The target is a YCII-related domain-containing protein from Actinomycetota, possibly a single domain of it.

Target sequence: MATFLLSHHHTAVQCAPMFAAWRGFASPLRHRDALSSCPHGGHGLWWLVEAPDEAAALGQLPECVSRQTEVTRVRPFPIP

Starting antibody Fv: VH: QVQLVQSGAEVKKPGASVKVSCKAFGYTFTSDEIHWVRQAPGQGLEWVGWIDPKYNITNYAQKFQGRVTMTRDTSISTAYMELSRLRSDDTAVYYCARGRRLLMALDIWGQGTMVTVSS VL: DIQMTQSPSSVSASVGDRVTIACRASESVINFVNWYQQRPGKAPQLLIYAASERPSGVPSRFSGSGSGTDFTLTINSLQPEDFATYYCQQSYKYTDTFGGGTKLEIK

Structure prediction before any mutation:
């Protein structure tokens, strides 16, 4: 298991459709907060997830959401 | 200019395999998807599958599961589709196409590769 | 797989005509529908994405509409170069299924 940052970006015309794609999708991310720039006029969503690999991390998103998402392996790192 | 350039036409016997290449020019190969779409003579477009070159993630249409393998070599910006256990109804033009992530659509297509399977 | 049913399978029309092509999905694809034009002997070209968005360089006489399951492509004031085959495609779920195509022929 590793920690991944999921970094999703969509276009303005896809905003409502991207949220609609979650309906009926089984995921531990449902009904939990994500970081979002949408309330500030952006079109980004970010999640921190636990998964064994990048494919499994992306698999926690609906297909149309995951296809517009970058995945980055991360861990806590002390800032001096 | 963005383009996809495919390998040349192939003639194969039933039971053989074919490997088609698709070289990308003019964009960052790992930033977008590569899709494979075939078209039998006089017929419509049929989606074969897709590869994410960055993460090496693939998805294949169910009818090709077990017979198709999609790979890539990021060092030469090239995607490959290999189809095994060929039969006469695999005769088609095989296209590669770039799937633009923000469009969710195939915006650049290769010139196509004719694969003929005949006994 | 999500089936895309495209109609009509062919249409004859004259330069200057308005043509409408329909595409129906077997389940909701929201607005994840694309349209492609394929001229004889050529690779397909992207015409419309996200049901109604026209990429740069596509003439404004092409327009798309629809959401959910029912989608249309409209060509206003048909030009000689528009005689081609048109395909819809859904990109909501794998397999990214194409419609059967509509051949637009000169009358």
């Amino acid at each position: 298991m590793a920690t991944f940052l999921l970094s999703h970006h969509h276009t303005a015309v896809q905003c409502a459709p991207m949220f609609a794609a979650w309906r009926g999708f089984a995921s531990p991310l449902r009904h939990r907060d994500a970081l979002s720039s949408c309330p500030h006029g952006g079109h980004g969503l970010w999640w921190l997830v636990e998964a064994p690999d990048e494919a499994a991390a992306l698999g926690q998103l609906p297909e149309c959401v995951s296809r517009q998402t970058e995945v980055t392996r991360v861990r806590p790192f002390p800032i001096p | 200019q963005v383009q996809l350039v495919q390998s040349g036409a192939e003639v194969k016997k039933p039971g053989a395999s074919v490997k088609v290449s698709c070289k990308a020019f003019g964009y960052t190969f790992t930033s977008d998807e590569i899709h494979w779409v075939r078209q039998a003579p006089g017929q419509g477009l049929e989606w074969v599958g897709w590869i994410d070159p960055k993460y090496n993630i693939t998805n294949y249409a169910q009818k090709f599961q077990g017979r198709v393998t999609m790979t890539r070599d990021t060092s030469i910006s090239t995607a490959y589709m290999e189809l095994s256990r060929l039969r006469s109804d695999d005769t088609a033009v095989y296209y590669c196409a770039r799937g633009r992530r923000l469009l969710m659509a195939l915006d650049i297509w290769g010139q196509g590769t004719m694969v003929t399977v005949s006994s | 797989d999500i089936q895309m049913t495209q109609s009509p399978s062919s249409v004859s029309a004259s330069v200057g005509d308005r043509v409408t092509i329909a595409c129906r999905a077997s389940e909701s694809v929201i607005n994840f529908v694309n349209w492609y034009q394929q001229r004889p002997g050529k690779a397909p070209q992207l015409l419309i994405y996200a049901a109604s968005e026209r990429p740069s360089g596509v003439p404004s006489r092409f327009s798309g509409s629809g959401s959910g399951t029912d989608f249309t492509l409209t060509i206003n004031s048909l030009q000689p170069e528009d005689f081609a085959t048109y395909y819809c495609q859904q990109s909501y779920k794998y397999t990214d299924t194409f419609g059967g195509g509509t051949k637009l022929e000169i009358k």

The site is mostly helical, taking in parts of V13–A21, E54–L58 and E63–Q68, together with the neighboring H9–T11 and the strand T69–V71. Antibody residues carry H: (heavy) or L: (light) and are numbered sequentially along each chain; target residues have no prefix. All structures and outcomes here are computed, not measured experimentally. Each step modifies the current lead, initially the starting Fv.

## Step 1: L:Y94R

L:Y94, in CDR-L3, rests against E63 and hydrogen-bonds to it through its own backbone. With arginine here, the modelled interaction gets weaker. No reliable structure emerges, so the cause is unclear, though lost aromatic packing may contribute.

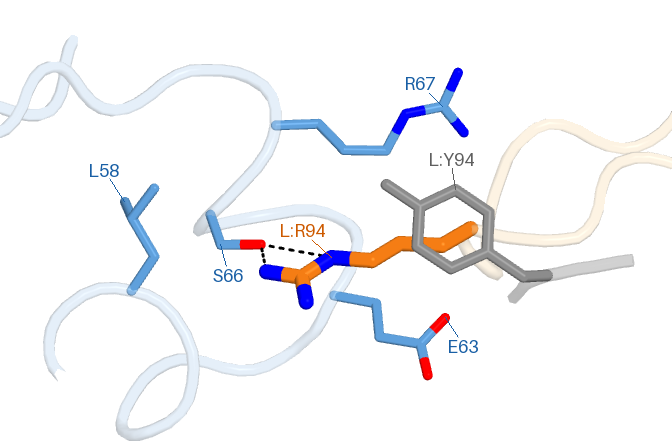
L:Y94R near E63, S66 and R67, with the old side chain gray, the new one orange and target residues blue. These views use one predicted model apiece and draw its polar contacts as dashes; some don't hold up in repeat predictions, and the text doesn't count them.

## Step 2: L:F32Y and L:Y92F

L:F32 in CDR-L1 touches P17, M18 and C64, while L:Y92 in CDR-L3 touches C64. The calculation favors the pair, which becomes the current lead. Both new rings contact C64, L:N31 gains a hydrogen bond to the V13 backbone, and H:L102 loses its backbone bond to Q14. The light chain may settle better, but neither substitution can be credited alone.

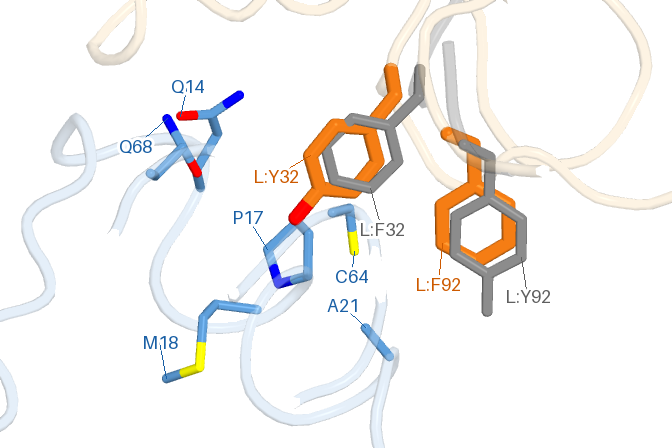
L:F32Y and L:Y92F near P17, M18 and C64.

## Step 3: L:Y32L

Leucine replaces the ring that lies against C64. Predicted binding is essentially unchanged, and the lead keeps tyrosine. The leucine touches P17 instead, and small gains and losses elsewhere appear to cancel.

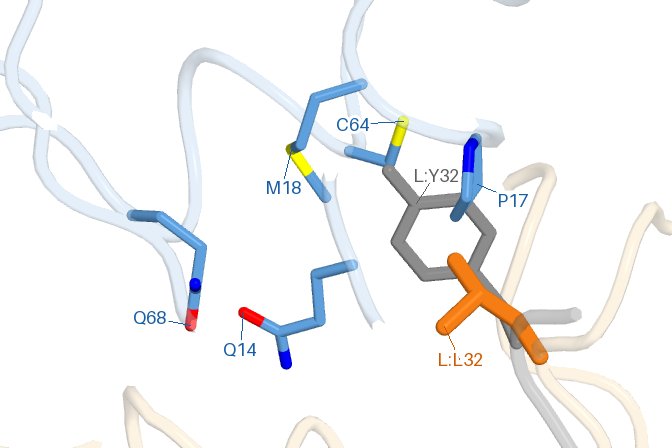
L:Y32L near P17 and C64.

## Step 4: H:E33K and H:M104G

H:E33 in CDR-H1 forms a salt bridge with R67, and H:M104 in CDR-H3 lies against C64, R67 and Q68. By the model, the variant is far less likely to bind, and its placement is uncertain. Lysine could repel R67 and glycine could leave a cavity; either might account for the drop.

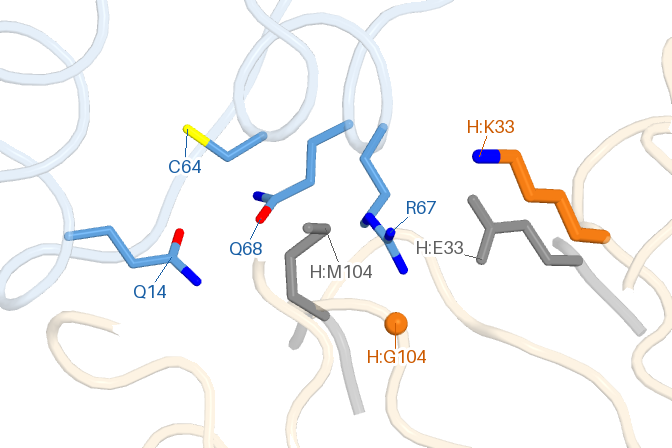
H:E33K and H:M104G near C64, R67 and Q68.

## Step 5: L:Y94F

This substitution removes the hydroxyl from a residue whose backbone bonds to E63. The calculation shows no clear preference, so the lead stands. Phenylalanine keeps the bond and lies against E63 and R67, suggesting that the hydroxyl is dispensable here.

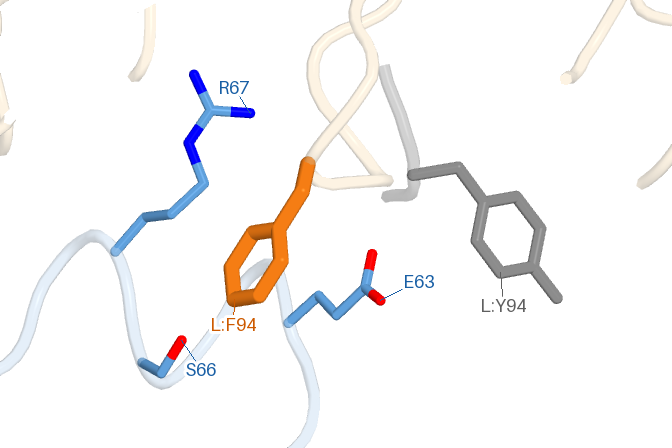
L:Y94F near E63, S66 and R67, with the old binder overlaid on the new pose.

## Step 6: L:N31F

L:N31, in CDR-L1, hydrogen-bonds to the V13 backbone and touches P17. Phenylalanine is strongly disfavored by the calculation, which yields no dependable complex. The ring cannot replace the amide's hydrogen bond and may be too bulky beside the helix.

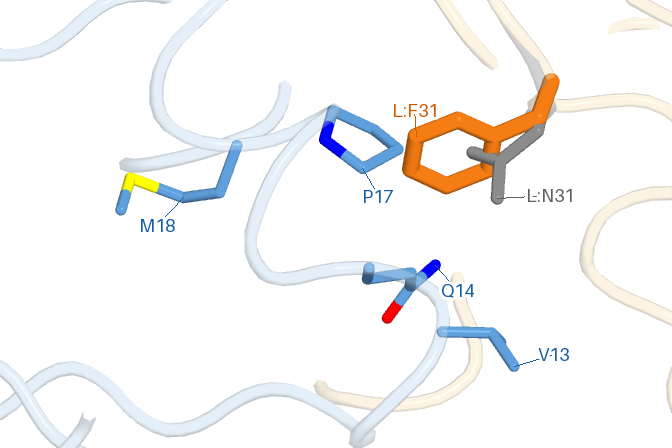
L:N31F near V13 and P17, with the variant overlaid on the earlier pose.

## Step 7: L:Y32F and L:D96L

L:Y32 contacts C64, and L:D96 in CDR-L3 forms a salt bridge with R67. The modelled interaction gets much weaker, leaving no trustworthy structure. Since the starting Fv accommodates L:F32, the lost negative charge is the likelier cause, although it is not tested alone.

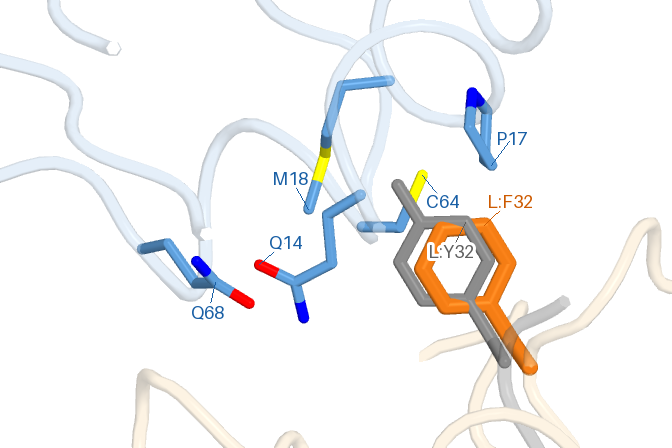
L:Y32F near P17, M18 and C64.

## Step 8: L:Y32F and L:Y94H

The two tyrosines meet C64 and E63, respectively. Replacing both makes the Fv much less likely to bind, by the model, and its contacts cannot be read reliably. Histidine, smaller and more polar, may be a poor substitute for a six-membered ring, but L:Y32F could also contribute.

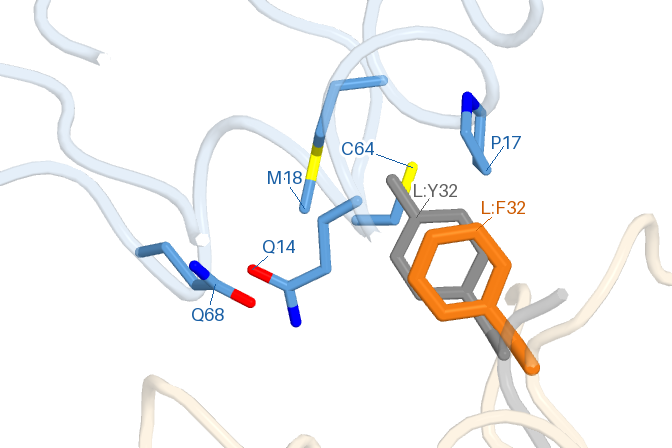
L:Y32F near Q14, P17 and C64.

## Step 9: H:K54A and L:D96N

H:K54 in CDR-H2 has no consistent target contact, whereas L:D96 pairs with R67. The calculation heavily disfavors this variant and cannot place it with confidence. Asparagine keeps roughly aspartate's shape without its charge, again implicating the salt bridge, though an effect of H:K54A cannot be excluded.

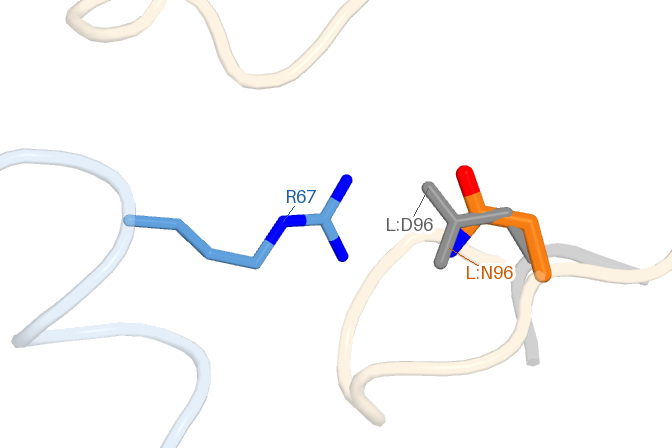
L:D96N near R67, with the variant overlaid on the earlier pose.

## Step 10: H:D52R

This substitution reverses the charge of a CDR-H2 residue that makes no lasting contact with the target. The modelled interaction gets stronger, and the variant becomes the current lead. Arginine hydrogen-bonds to the backbone of S66 and T69, probably because it is long enough to reach their carbonyls and can donate to them. H:Y55 also gains a bond to E70, while H:R101 trades its bond to the R67 backbone for packing against R67 and Q68.

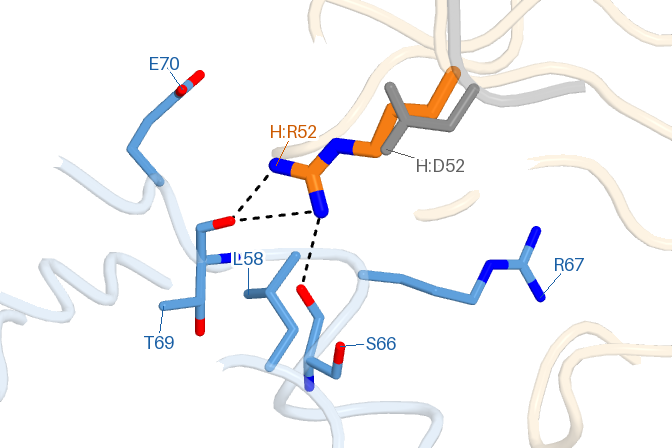
H:D52R near S66, T69 and E70.

## Step 11: H:S31D and H:R52P

H:S31 in CDR-H1 only grazes E70, while H:R52 bonds to S66 and T69. This pair is sharply disfavored by the calculation. Neither new residue engages the target, and CDR-L3 loses backbone bonds to C64 and R67. Proline removes arginine's bonds and may distort the loop, and aspartate may be repelled by E70.

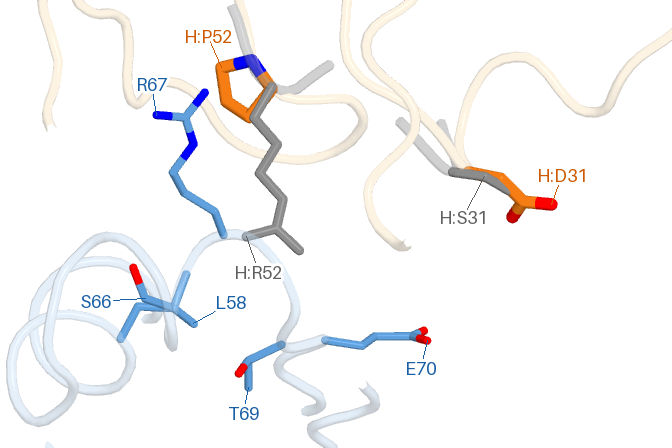
H:S31D and H:R52P near S66, T69 and E70.

## Step 12: H:M104L and L:I30L

H:M104 sits against C64, R67 and Q68, and L:I30 in CDR-L1 covers P17, A20 and A21. With both leucines the Fv is more likely to bind, by the model, and becomes the current lead. Each touches the same residues as before, so the contacts do not explain the gain. A better fit at either position is possible.

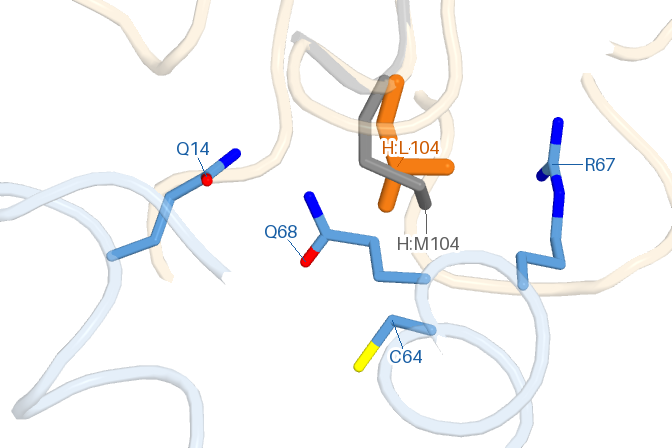
H:M104L near C64, R67 and Q68.

## Step 13: H:Y55A and H:L104P

H:Y55 in CDR-H2 lies across E54, L58 and V71, and hydrogen-bonds to E70 and the V71 backbone. H:L104 contacts C64, R67 and Q68. The modelled interaction becomes far weaker. Alanine reaches only E54, proline reaches only Q68, and H:R101 loses a salt bridge with E70. New packing elsewhere apparently cannot compensate.

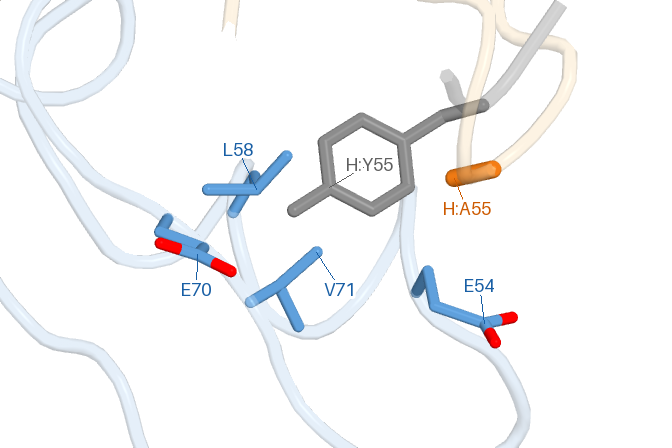
H:Y55A near E54, L58, E70 and V71.

## Step 14: H:R52S

Serine replaces the arginine bonded to the S66 and T69 backbone. The calculation disfavors the change. Serine makes no stable contact, and H:Y55 loses its bond to E70. Although serine can donate a hydrogen bond, it seems too short to span this gap.

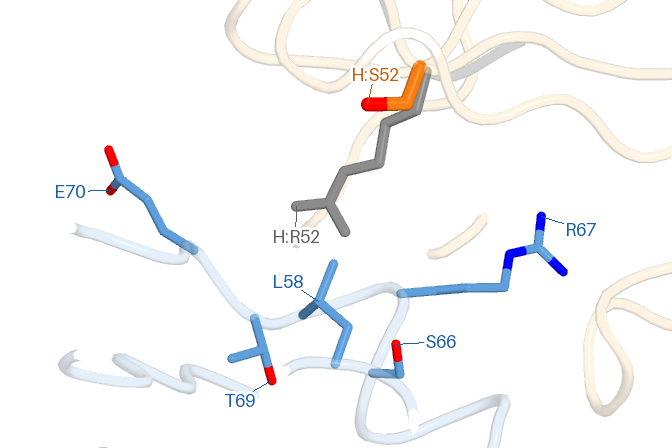
H:R52S near S66, T69 and E70.

## Step 15: H:L104F and L:Y32M

In the current lead, H:L104 touches C64, R67 and Q68, and L:Y32 touches P17 and C64. By the model, binding becomes far less likely. Phenylalanine adds contacts with Q14 and M18, while methionine meets P17 and M18 but leaves C64. Among other shifts, H:R52 gains a salt bridge with E70, and neighbors lose packing against H10, A21 and E70. The larger ring may crowd the interface, or the missing tyrosine may matter more.

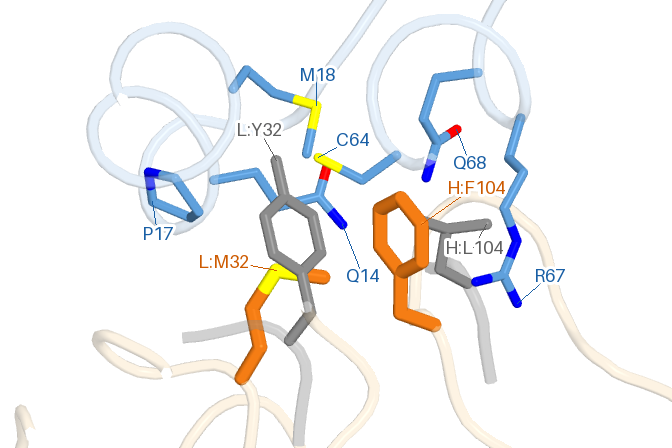
H:L104F and L:Y32M near Q14, P17, M18 and C64.

## Step 16: H:L104T and L:Y32V

The same two residues, both touching C64, become shorter and beta-branched. The modelled interaction weakens greatly, and the lead stays as it is. No reliable arrangement is found, but these side chains plausibly leave the surface around C64 underfilled.

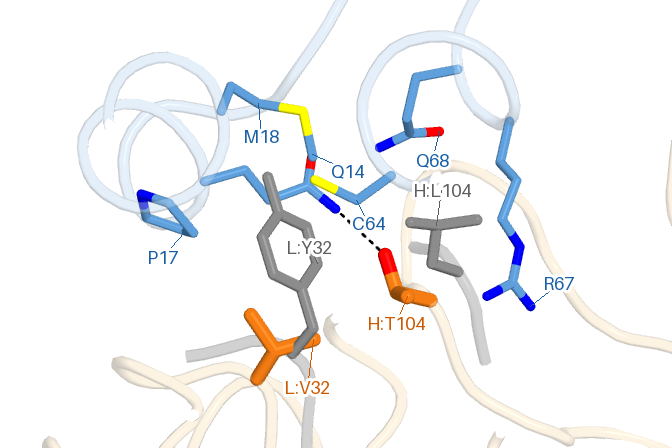
H:L104T and L:Y32V near P17, C64 and R67.

## The resulting design

The best design is the lead from step 12, carrying H:D52R, H:M104L, L:I30L, L:F32Y and L:Y92F. The calculation favors it greatly over the start, with moderate confidence in the predicted interface.

Final sequence: VH: QVQLVQSGAEVKKPGASVKVSCKAFGYTFTSDEIHWVRQAPGQGLEWVGWIRPKYNITNYAQKFQGRVTMTRDTSISTAYMELSRLRSDDTAVYYCARGRRLLLALDIWGQGTMVTVSS VL: DIQMTQSPSSVSASVGDRVTIACRASESVLNYVNWYQQRPGKAPQLLIYAASERPSGVPSRFSGSGSGTDFTLTINSLQPEDFATYYCQQSFKYTDTFGGGTKLEIK

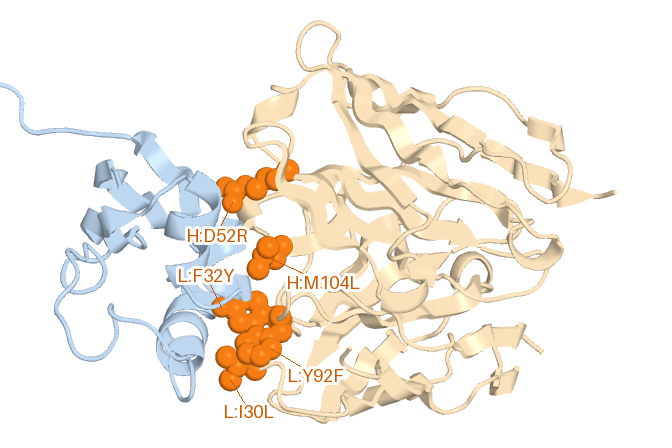
The final complex, with the target pale blue, the binder pale orange and side chains that differ from the start as orange spheres.

## What the predictions favor

The predictions favor acidic residues at H:33 and L:96 to pair with R67, and a long hydrogen-bond donor, arginine, at H:52 to reach the S66 and T69 backbone. Tyrosine at H:55 supplies both packing and hydrogen bonds around L58, E70 and V71, and asparagine at L:31 suits the V13 backbone.

Over the largely nonpolar patch of P17, A20, A21 and C64, the preferred combination is leucine at H:104 and L:30, tyrosine at L:32 and phenylalanine at L:92. Leucine at L:32 and phenylalanine at L:94 each do about as well as tyrosine.

Single substitutions argue against a short side chain at H:52, a bulky ring at L:31 and arginine at L:94. Paired substitutions, whose causes are less certain, argue against removing the acids around R67, truncating H:Y55, introducing proline at H:52 or H:104, and making H:104 small or aromatic.